Designing a nanobody against a Spo0A C-terminal domain-containing protein

The surface we are looking at is a largely helical, hydrophobic patch with charged residues around its rim. It belongs to a Lachnospiraceae protein containing a sporulation initiation factor Spo0A C-terminal domain, and a nanobody covers it with its three binding loops, CDR1, CDR2 and CDR3. Every structure here is computed, and every verdict on binding is a prediction from scoring the modeled interface, not a measurement.

Here is the target: MNPEKKQKIEKNLRIIAKREGITPEEVKSEIGRAVSYAMKSSDPKVQHFWNSFPCEGDSPTVEEVIAYLAEKLSKEIW

And here is the starting nanobody: QVQLQESGGGLVQPGGSLRLSCAASGTSVSSLFMGWYRQAPGKERELVASIFSNYIKDYAESVEGRFTISRDNVKNTLYLQMNSLKPEDTAMYYCRDFLSDSWGQGTQVTVSS

Residues are numbered sequentially along each chain, not by an antibody scheme. Mutations are always in the nanobody, and each candidate is made from and compared with the best design so far, the parent sequence.

1. We begin with Ser28Pro in CDR1 and Ser100Met in CDR3, a pair that is expected to hurt. In the parent sequence, Ser28 has no steady partner and Ser100 only grazes target Asp43, Lys45 and Val46. The candidate cannot be placed reliably on the target, so we cannot blame either mutation alone, and both serines stay.

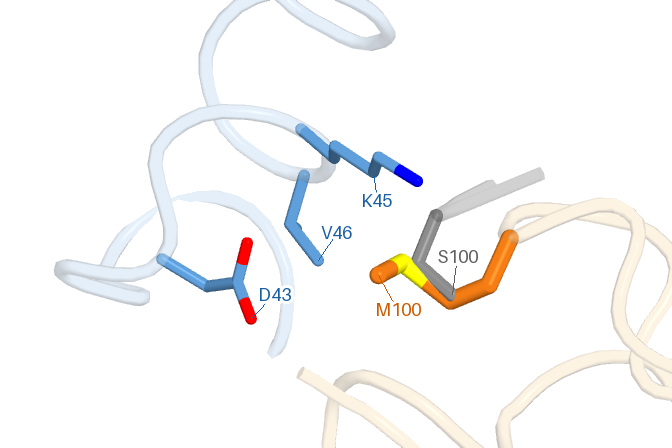
Ser100Met beside target Asp43, Lys45 and Val46, with the old side chain gray, the new one orange and target residues blue. Dashes in these pictures mark polar contacts in a single prediction; the discussion ignores those that don't recur across predictions.

2. Next come Ser30Tyr and Phe33Val, both in CDR1. This candidate is superior by the score and becomes the parent sequence. Position 30 moves its packing from target Tyr37 to Ala34 and Ala38, small residues that plausibly leave room for a ring. Val33 keeps target Leu69 and Leu73 but gives up Trp78. Either mutation could account for the gain.

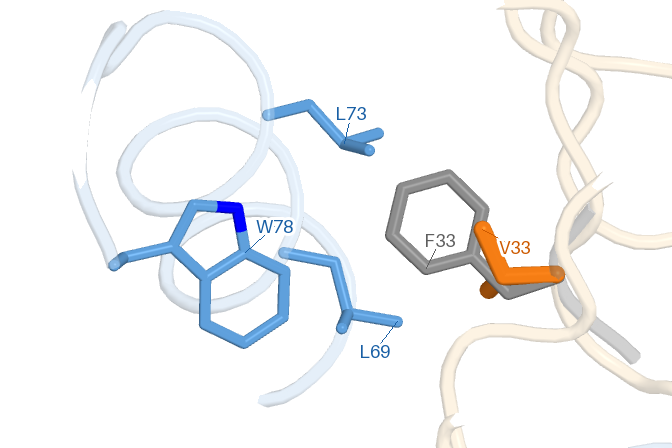
Phe33Val with target Leu69, Leu73 and Trp78.

3. Ser53Thr, in CDR2, is expected to help, and we carry it forward. Serine just brushes target Ile31 and Ala34, whereas threonine packs against Ile31. The likely benefit is the added methyl group, which meets a hydrophobic neighbor while the hydroxyl is retained.

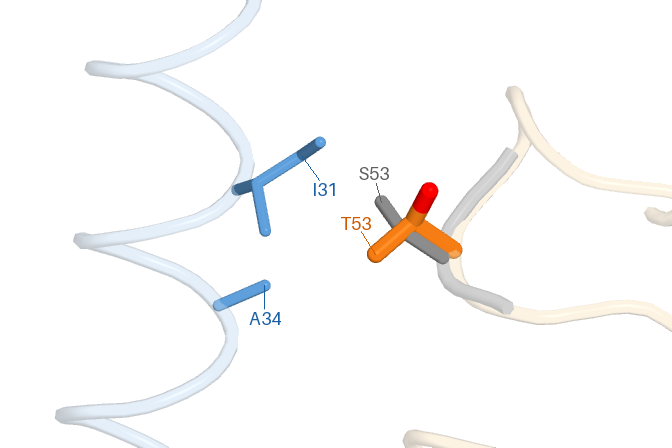
Ser53Thr near target Ile31 and Ala34.

4. Ser28Asp comes out about level by the score. Where serine has no lasting contact, aspartate rests against target Ser41 and hydrogen bonds to Ser42, including its backbone. Perhaps those bonds only repay the cost of taking water away from a charged group. We keep Ser28.

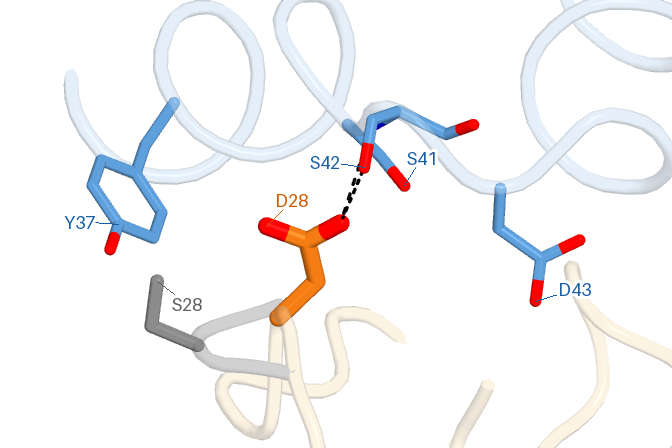
Ser28Asp alongside target Tyr37, Ser41, Ser42 and Asp43.

5. Now take Leu32Phe in CDR1, which is inferior by the score. Leucine sits among target Ala34, Val35, Ala38 and Trp50. Phenylalanine keeps them all and also reaches Val65 and Leu69, so lost contacts do not explain the result. The ring may fit this space less comfortably, and leucine stays.

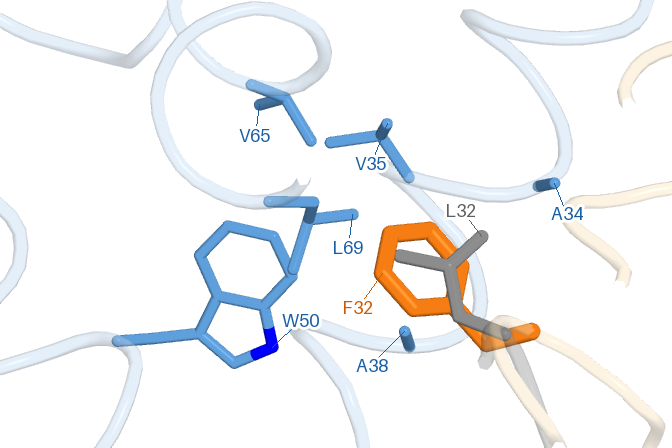
Leu32Phe among target Ala34, Val35, Ala38, Trp50, Val65 and Leu69.

6. Thr53Ser with Tyr55Gly is expected to hurt badly. In the parent sequence, Thr53 meets target Ile31, while Tyr55 lies across target Ile16, Glu20, Val27, Glu30 and Ile31, with a hydrogen bond to Glu30 and a backbone hydrogen bond to Arg19. The candidate has no dependable placement and is dropped. Since earlier designs dock with Ser53, losing the tyrosine is probably the larger cost.

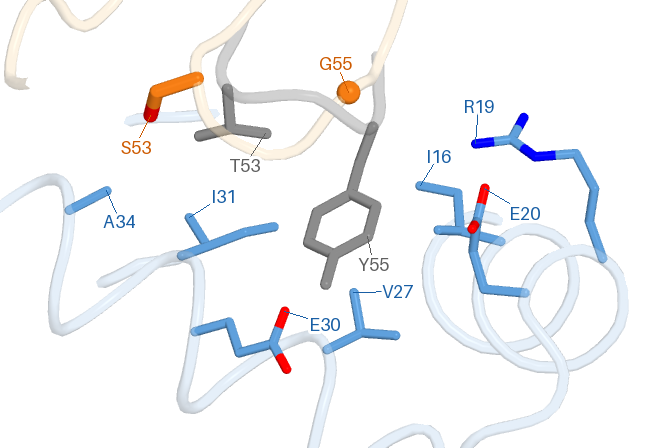
Tyr55Gly and Thr53Ser laid onto the parent sequence's pose, near target Ile16, Arg19, Glu30 and Ile31.

7. Phe52Tyr adds a hydroxyl in CDR2, and the result is far inferior by the score. Phenylalanine nestles against target Ile31, Val65, Ile66 and Leu69; tyrosine keeps only Leu69 and picks up Ile77. Elsewhere, binder Leu32 trades target Ala38 for Leu69, and binder Tyr55 gains target Ile22. A polar group seems to suit this oily site poorly, so Phe52 remains.

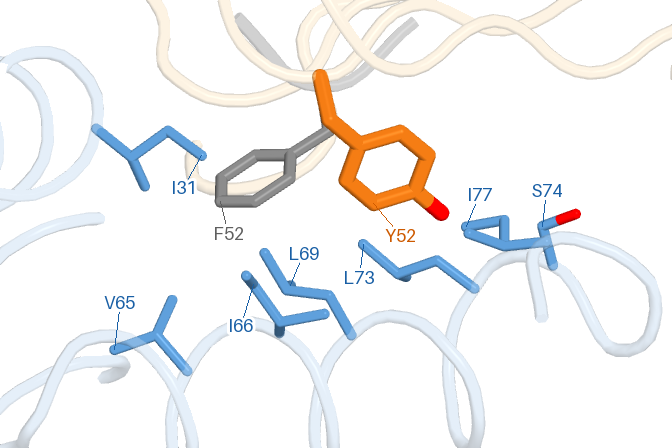
Phe52Tyr with target Ile31, Val65, Ile66, Leu69 and Ile77.

8. Back in CDR1, Leu32Tyr is expected to hurt a great deal. Of leucine's target partners, only Ala34 remains. Binder Phe52 also loses target Ile66, and binder Tyr55 loses its hydrogen bond to target Glu30. With both aromatic replacements faring worse, this site appears to prefer a smaller aliphatic side chain, and we retain leucine.

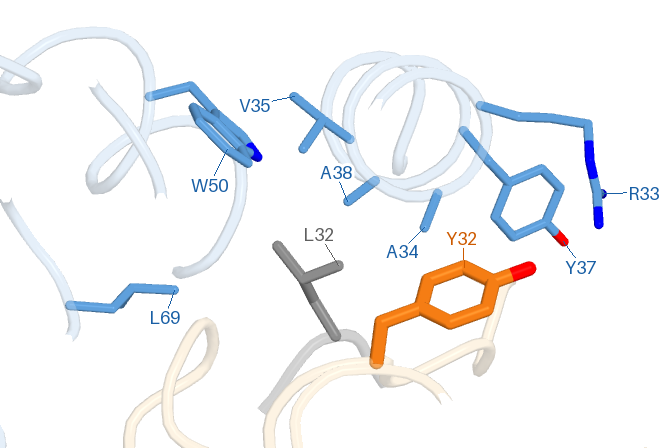
Leu32Tyr beside target Ala34, Val35, Ala38 and Trp50.

9. This candidate combines Tyr30Glu, Leu32Gly, Ser50Glu and Thr53Pro. By the score it is greatly inferior, and we discard it. The original residues cover target Ile31, Ala34, Val35, Tyr37, Ala38, Trp50 and Leu73; the new ones yield no trustworthy arrangement. Removing nonpolar packing, adding charge and altering backbone flexibility could all contribute.

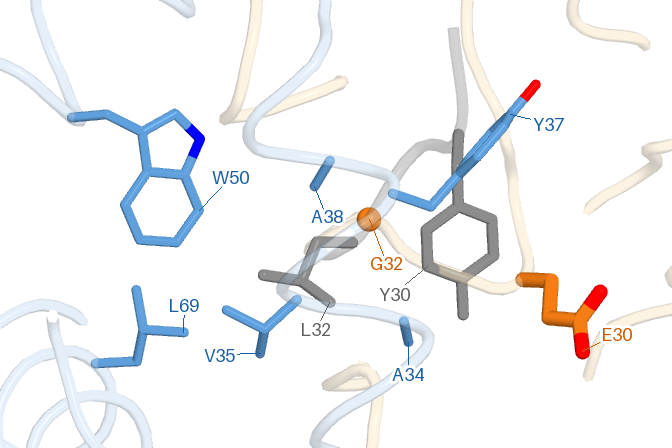
Leu32Gly and Tyr30Glu laid onto the parent sequence's pose, near target Ala34, Tyr37, Ala38 and Trp50.

10. Ser50Asn, in CDR2, is superior by the score and enters the parent sequence. Serine packs against target Leu73, while asparagine only skims Leu73 and Lys75. However, binder Asp58 gains a salt bridge to target Lys75, so the benefit may be indirect.

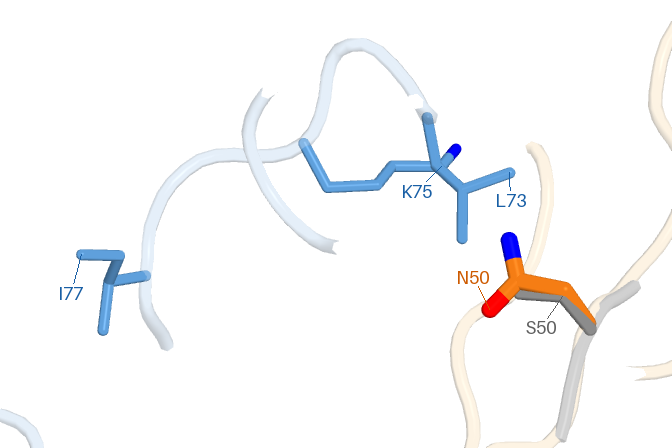
Ser50Asn near target Leu73, Lys75 and Ile77.

11. Val29His, Val33Ser, Asp58Thr and Phe98Ile arrive together and are expected to help, so all are carried forward. His29 loses valine's faint touch on target Tyr37, and Ser33 merely grazes target Leu69, where valine packs. Thr58 gives up the salt bridge to target Lys75, and Ile98 keeps target Leu73 but not Leu69. These thinner contacts do not explain the gain, and no single mutation can claim it.

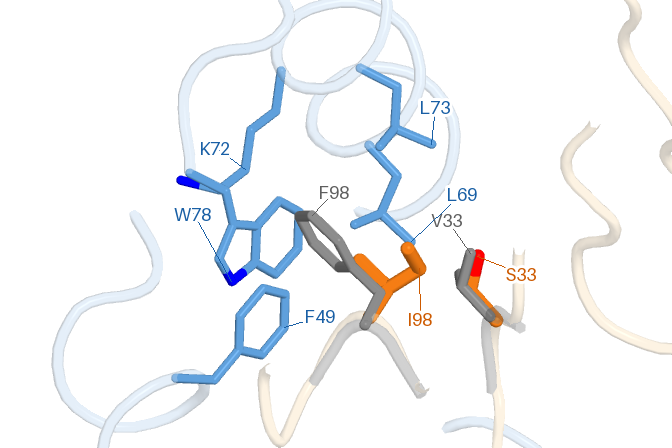
Phe98Ile and Val33Ser with target Phe49, Leu69, Lys72, Leu73 and Trp78.

12. At the base of CDR3, Arg96Leu proves inferior by the score. Arginine lightly touches target Leu73, and leucine has no steady partner, although binder Leu47 gains target Leu73 and binder Thr58 gains target Lys75. The contacts offer no clear reason for the decline. Arg96 stays.

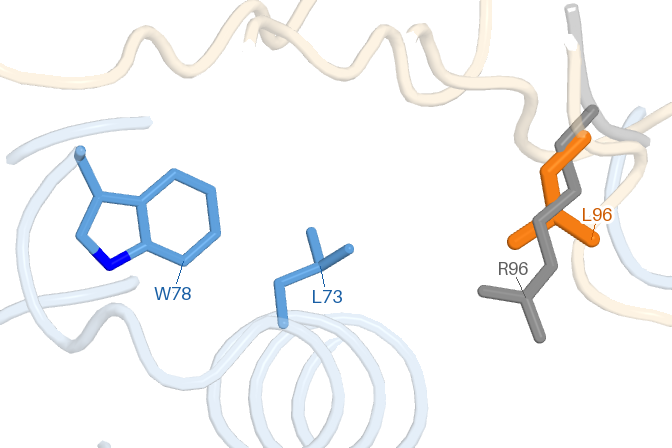
Arg96Leu beside target Leu73 and Trp78.

13. Now consider Tyr30Asp, Phe52Ile, Thr53Val and Ile98Phe. The set is expected to hurt and is not kept. Asp30 holds target Tyr37 but loses Ala34, and Ile52 retains only target Leu69. Binder Leu32 and Ile56 lose target Ala38 and Ile16, respectively. In exchange, Val53 adds target Ala34, Phe98 adds target Leu69 and Lys72, and the nanobody framework reaches target Leu73, Glu76 and Ile77. Those gains may not offset the lost central packing.

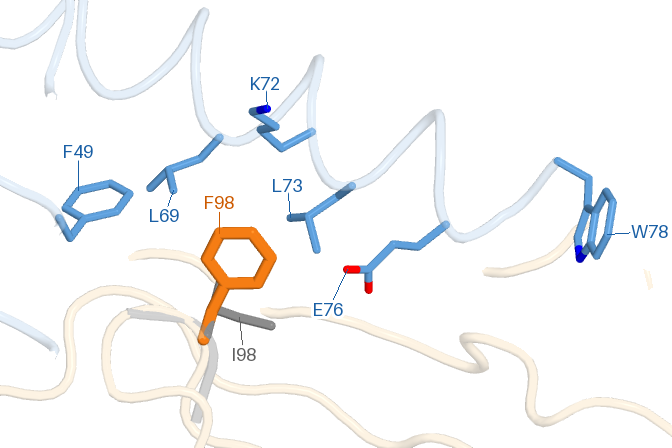
Ile98Phe among target Leu69, Lys72, Leu73 and Glu76.

14. Pairing Phe52Leu with Leu99Arg gives a candidate far inferior by the score. In the parent sequence, Phe52 fills its hydrophobic site and Leu99 lies against target Val46, Phe49, Trp50 and Leu69. No convincing complex emerges for the candidate, which we set aside. Losing the ring and putting a charge among nonpolar residues are both plausible causes.

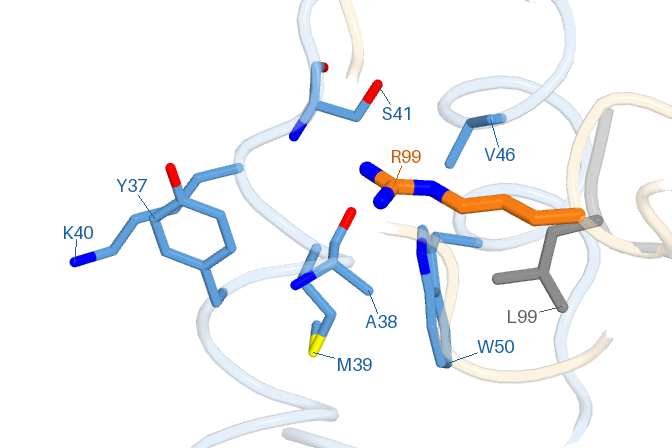
Leu99Arg laid onto the parent sequence's pose, near target Tyr37, Ala38, Val46 and Trp50.

15. Ser33Gly is expected to hurt severely. Serine hardly reaches target Leu69 and glycine has no stable contact, but the effects spread: binder Phe52 loses target Ile31 and Ile66, and binder Ile56 loses target Ile16. Phenylalanine, valine and serine all appear here in parent sequences, so glycine's flexibility may be unsettling the loops. We keep serine.

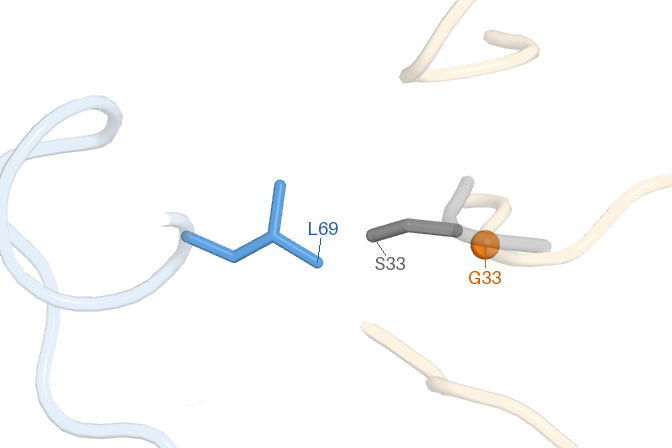
Ser33Gly next to target Leu69.

16. With Ile56Leu and Ile98Phe, the candidate is inferior by the score, and both isoleucines stay. Leu56 still meets target Ile16 and Ile66. Phe98 extends from target Leu73 to Phe49, Leu69 and Lys72, and binder Leu47 gains target Leu73. The broader contact leaves the decline unexplained, and either mutation could be responsible.

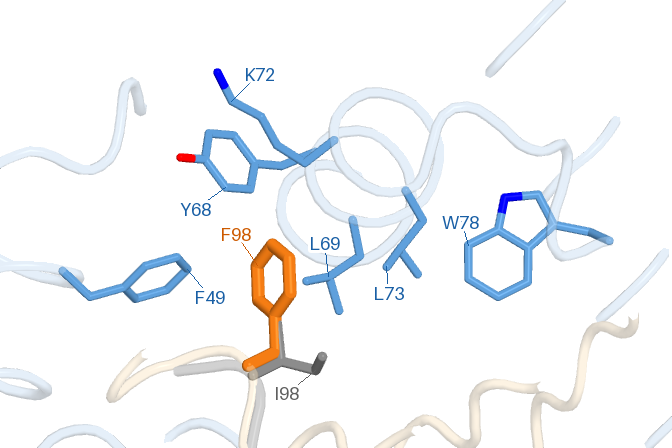
Ile98Phe with target Phe49, Leu69, Lys72 and Leu73.

17. Asp101Glu, in CDR3, is expected to make little difference. Aspartate grazes target Lys45, and the longer glutamate grazes Lys45 and Lys72. The charge is conserved and neither forms a salt bridge, which may account for the tie. The parent sequence stands.

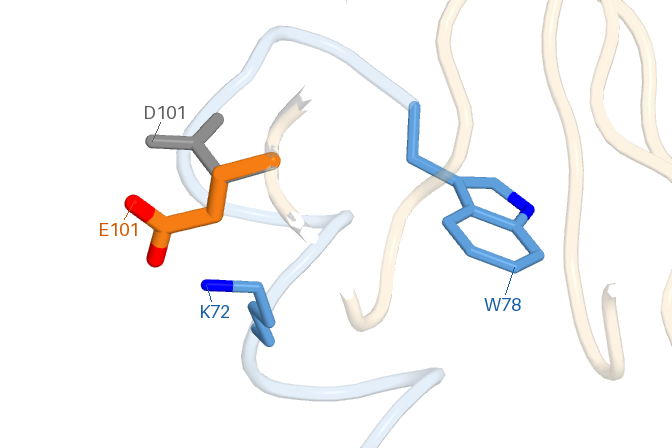
Asp101Glu near target Lys72 and Trp78.

The best design overall is candidate 11, far superior to the start by the score and with a confidently predicted interface. It carries Val29His, Ser30Tyr, Phe33Ser, Ser50Asn, Ser53Thr, Asp58Thr and Phe98Ile.

Here is its sequence: QVQLQESGGGLVQPGGSLRLSCAASGTSHYSLSMGWYRQAPGKERELVANIFTNYIKTYAESVEGRFTISRDNVKNTLYLQMNSLKPEDTAMYYCRDILSDSWGQGTQVTVSS

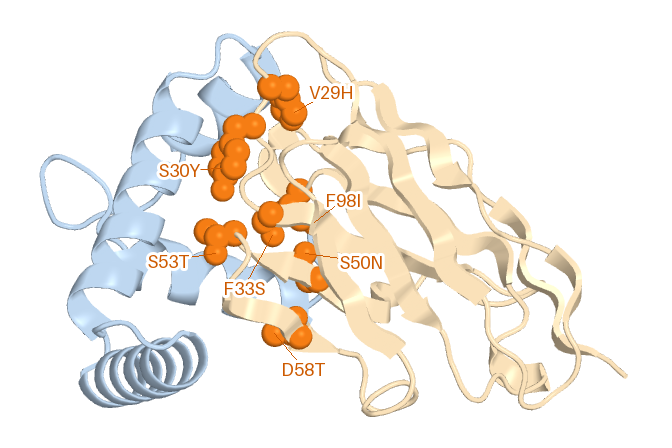
The whole final complex, with the target pale blue, the binder pale orange and side chains that differ from the start as orange spheres.

So what does this target want? The predictions favor closely fitted hydrophobic side chains at the center: binder Leu32 against target Val35 and Trp50, binder Phe52 against target Ile31, Val65, Ile66 and Leu69, and binder Leu99 against target Val46, Phe49 and Trp50. Binder Tyr55 spans the boundary between nonpolar and charged surface. Single mutations support the choices at 32 and 52, while those at 55 and 99 rest on contacts and paired mutations.

Around that center, the predictions favor a binder with threonine at 53 and asparagine at 50, along with tyrosine at 30 and isoleucines at 56 and 98, though those last three are never tested alone. They disfavor aromatic rings at 32, an added hydroxyl at 52, glycine at 33 and leucine in place of Arg96, and probably also glycine at 55 or arginine at 99. Extra polar contacts at the rim bring little predicted benefit by themselves, and how well a side chain fits appears to matter more than how much it touches.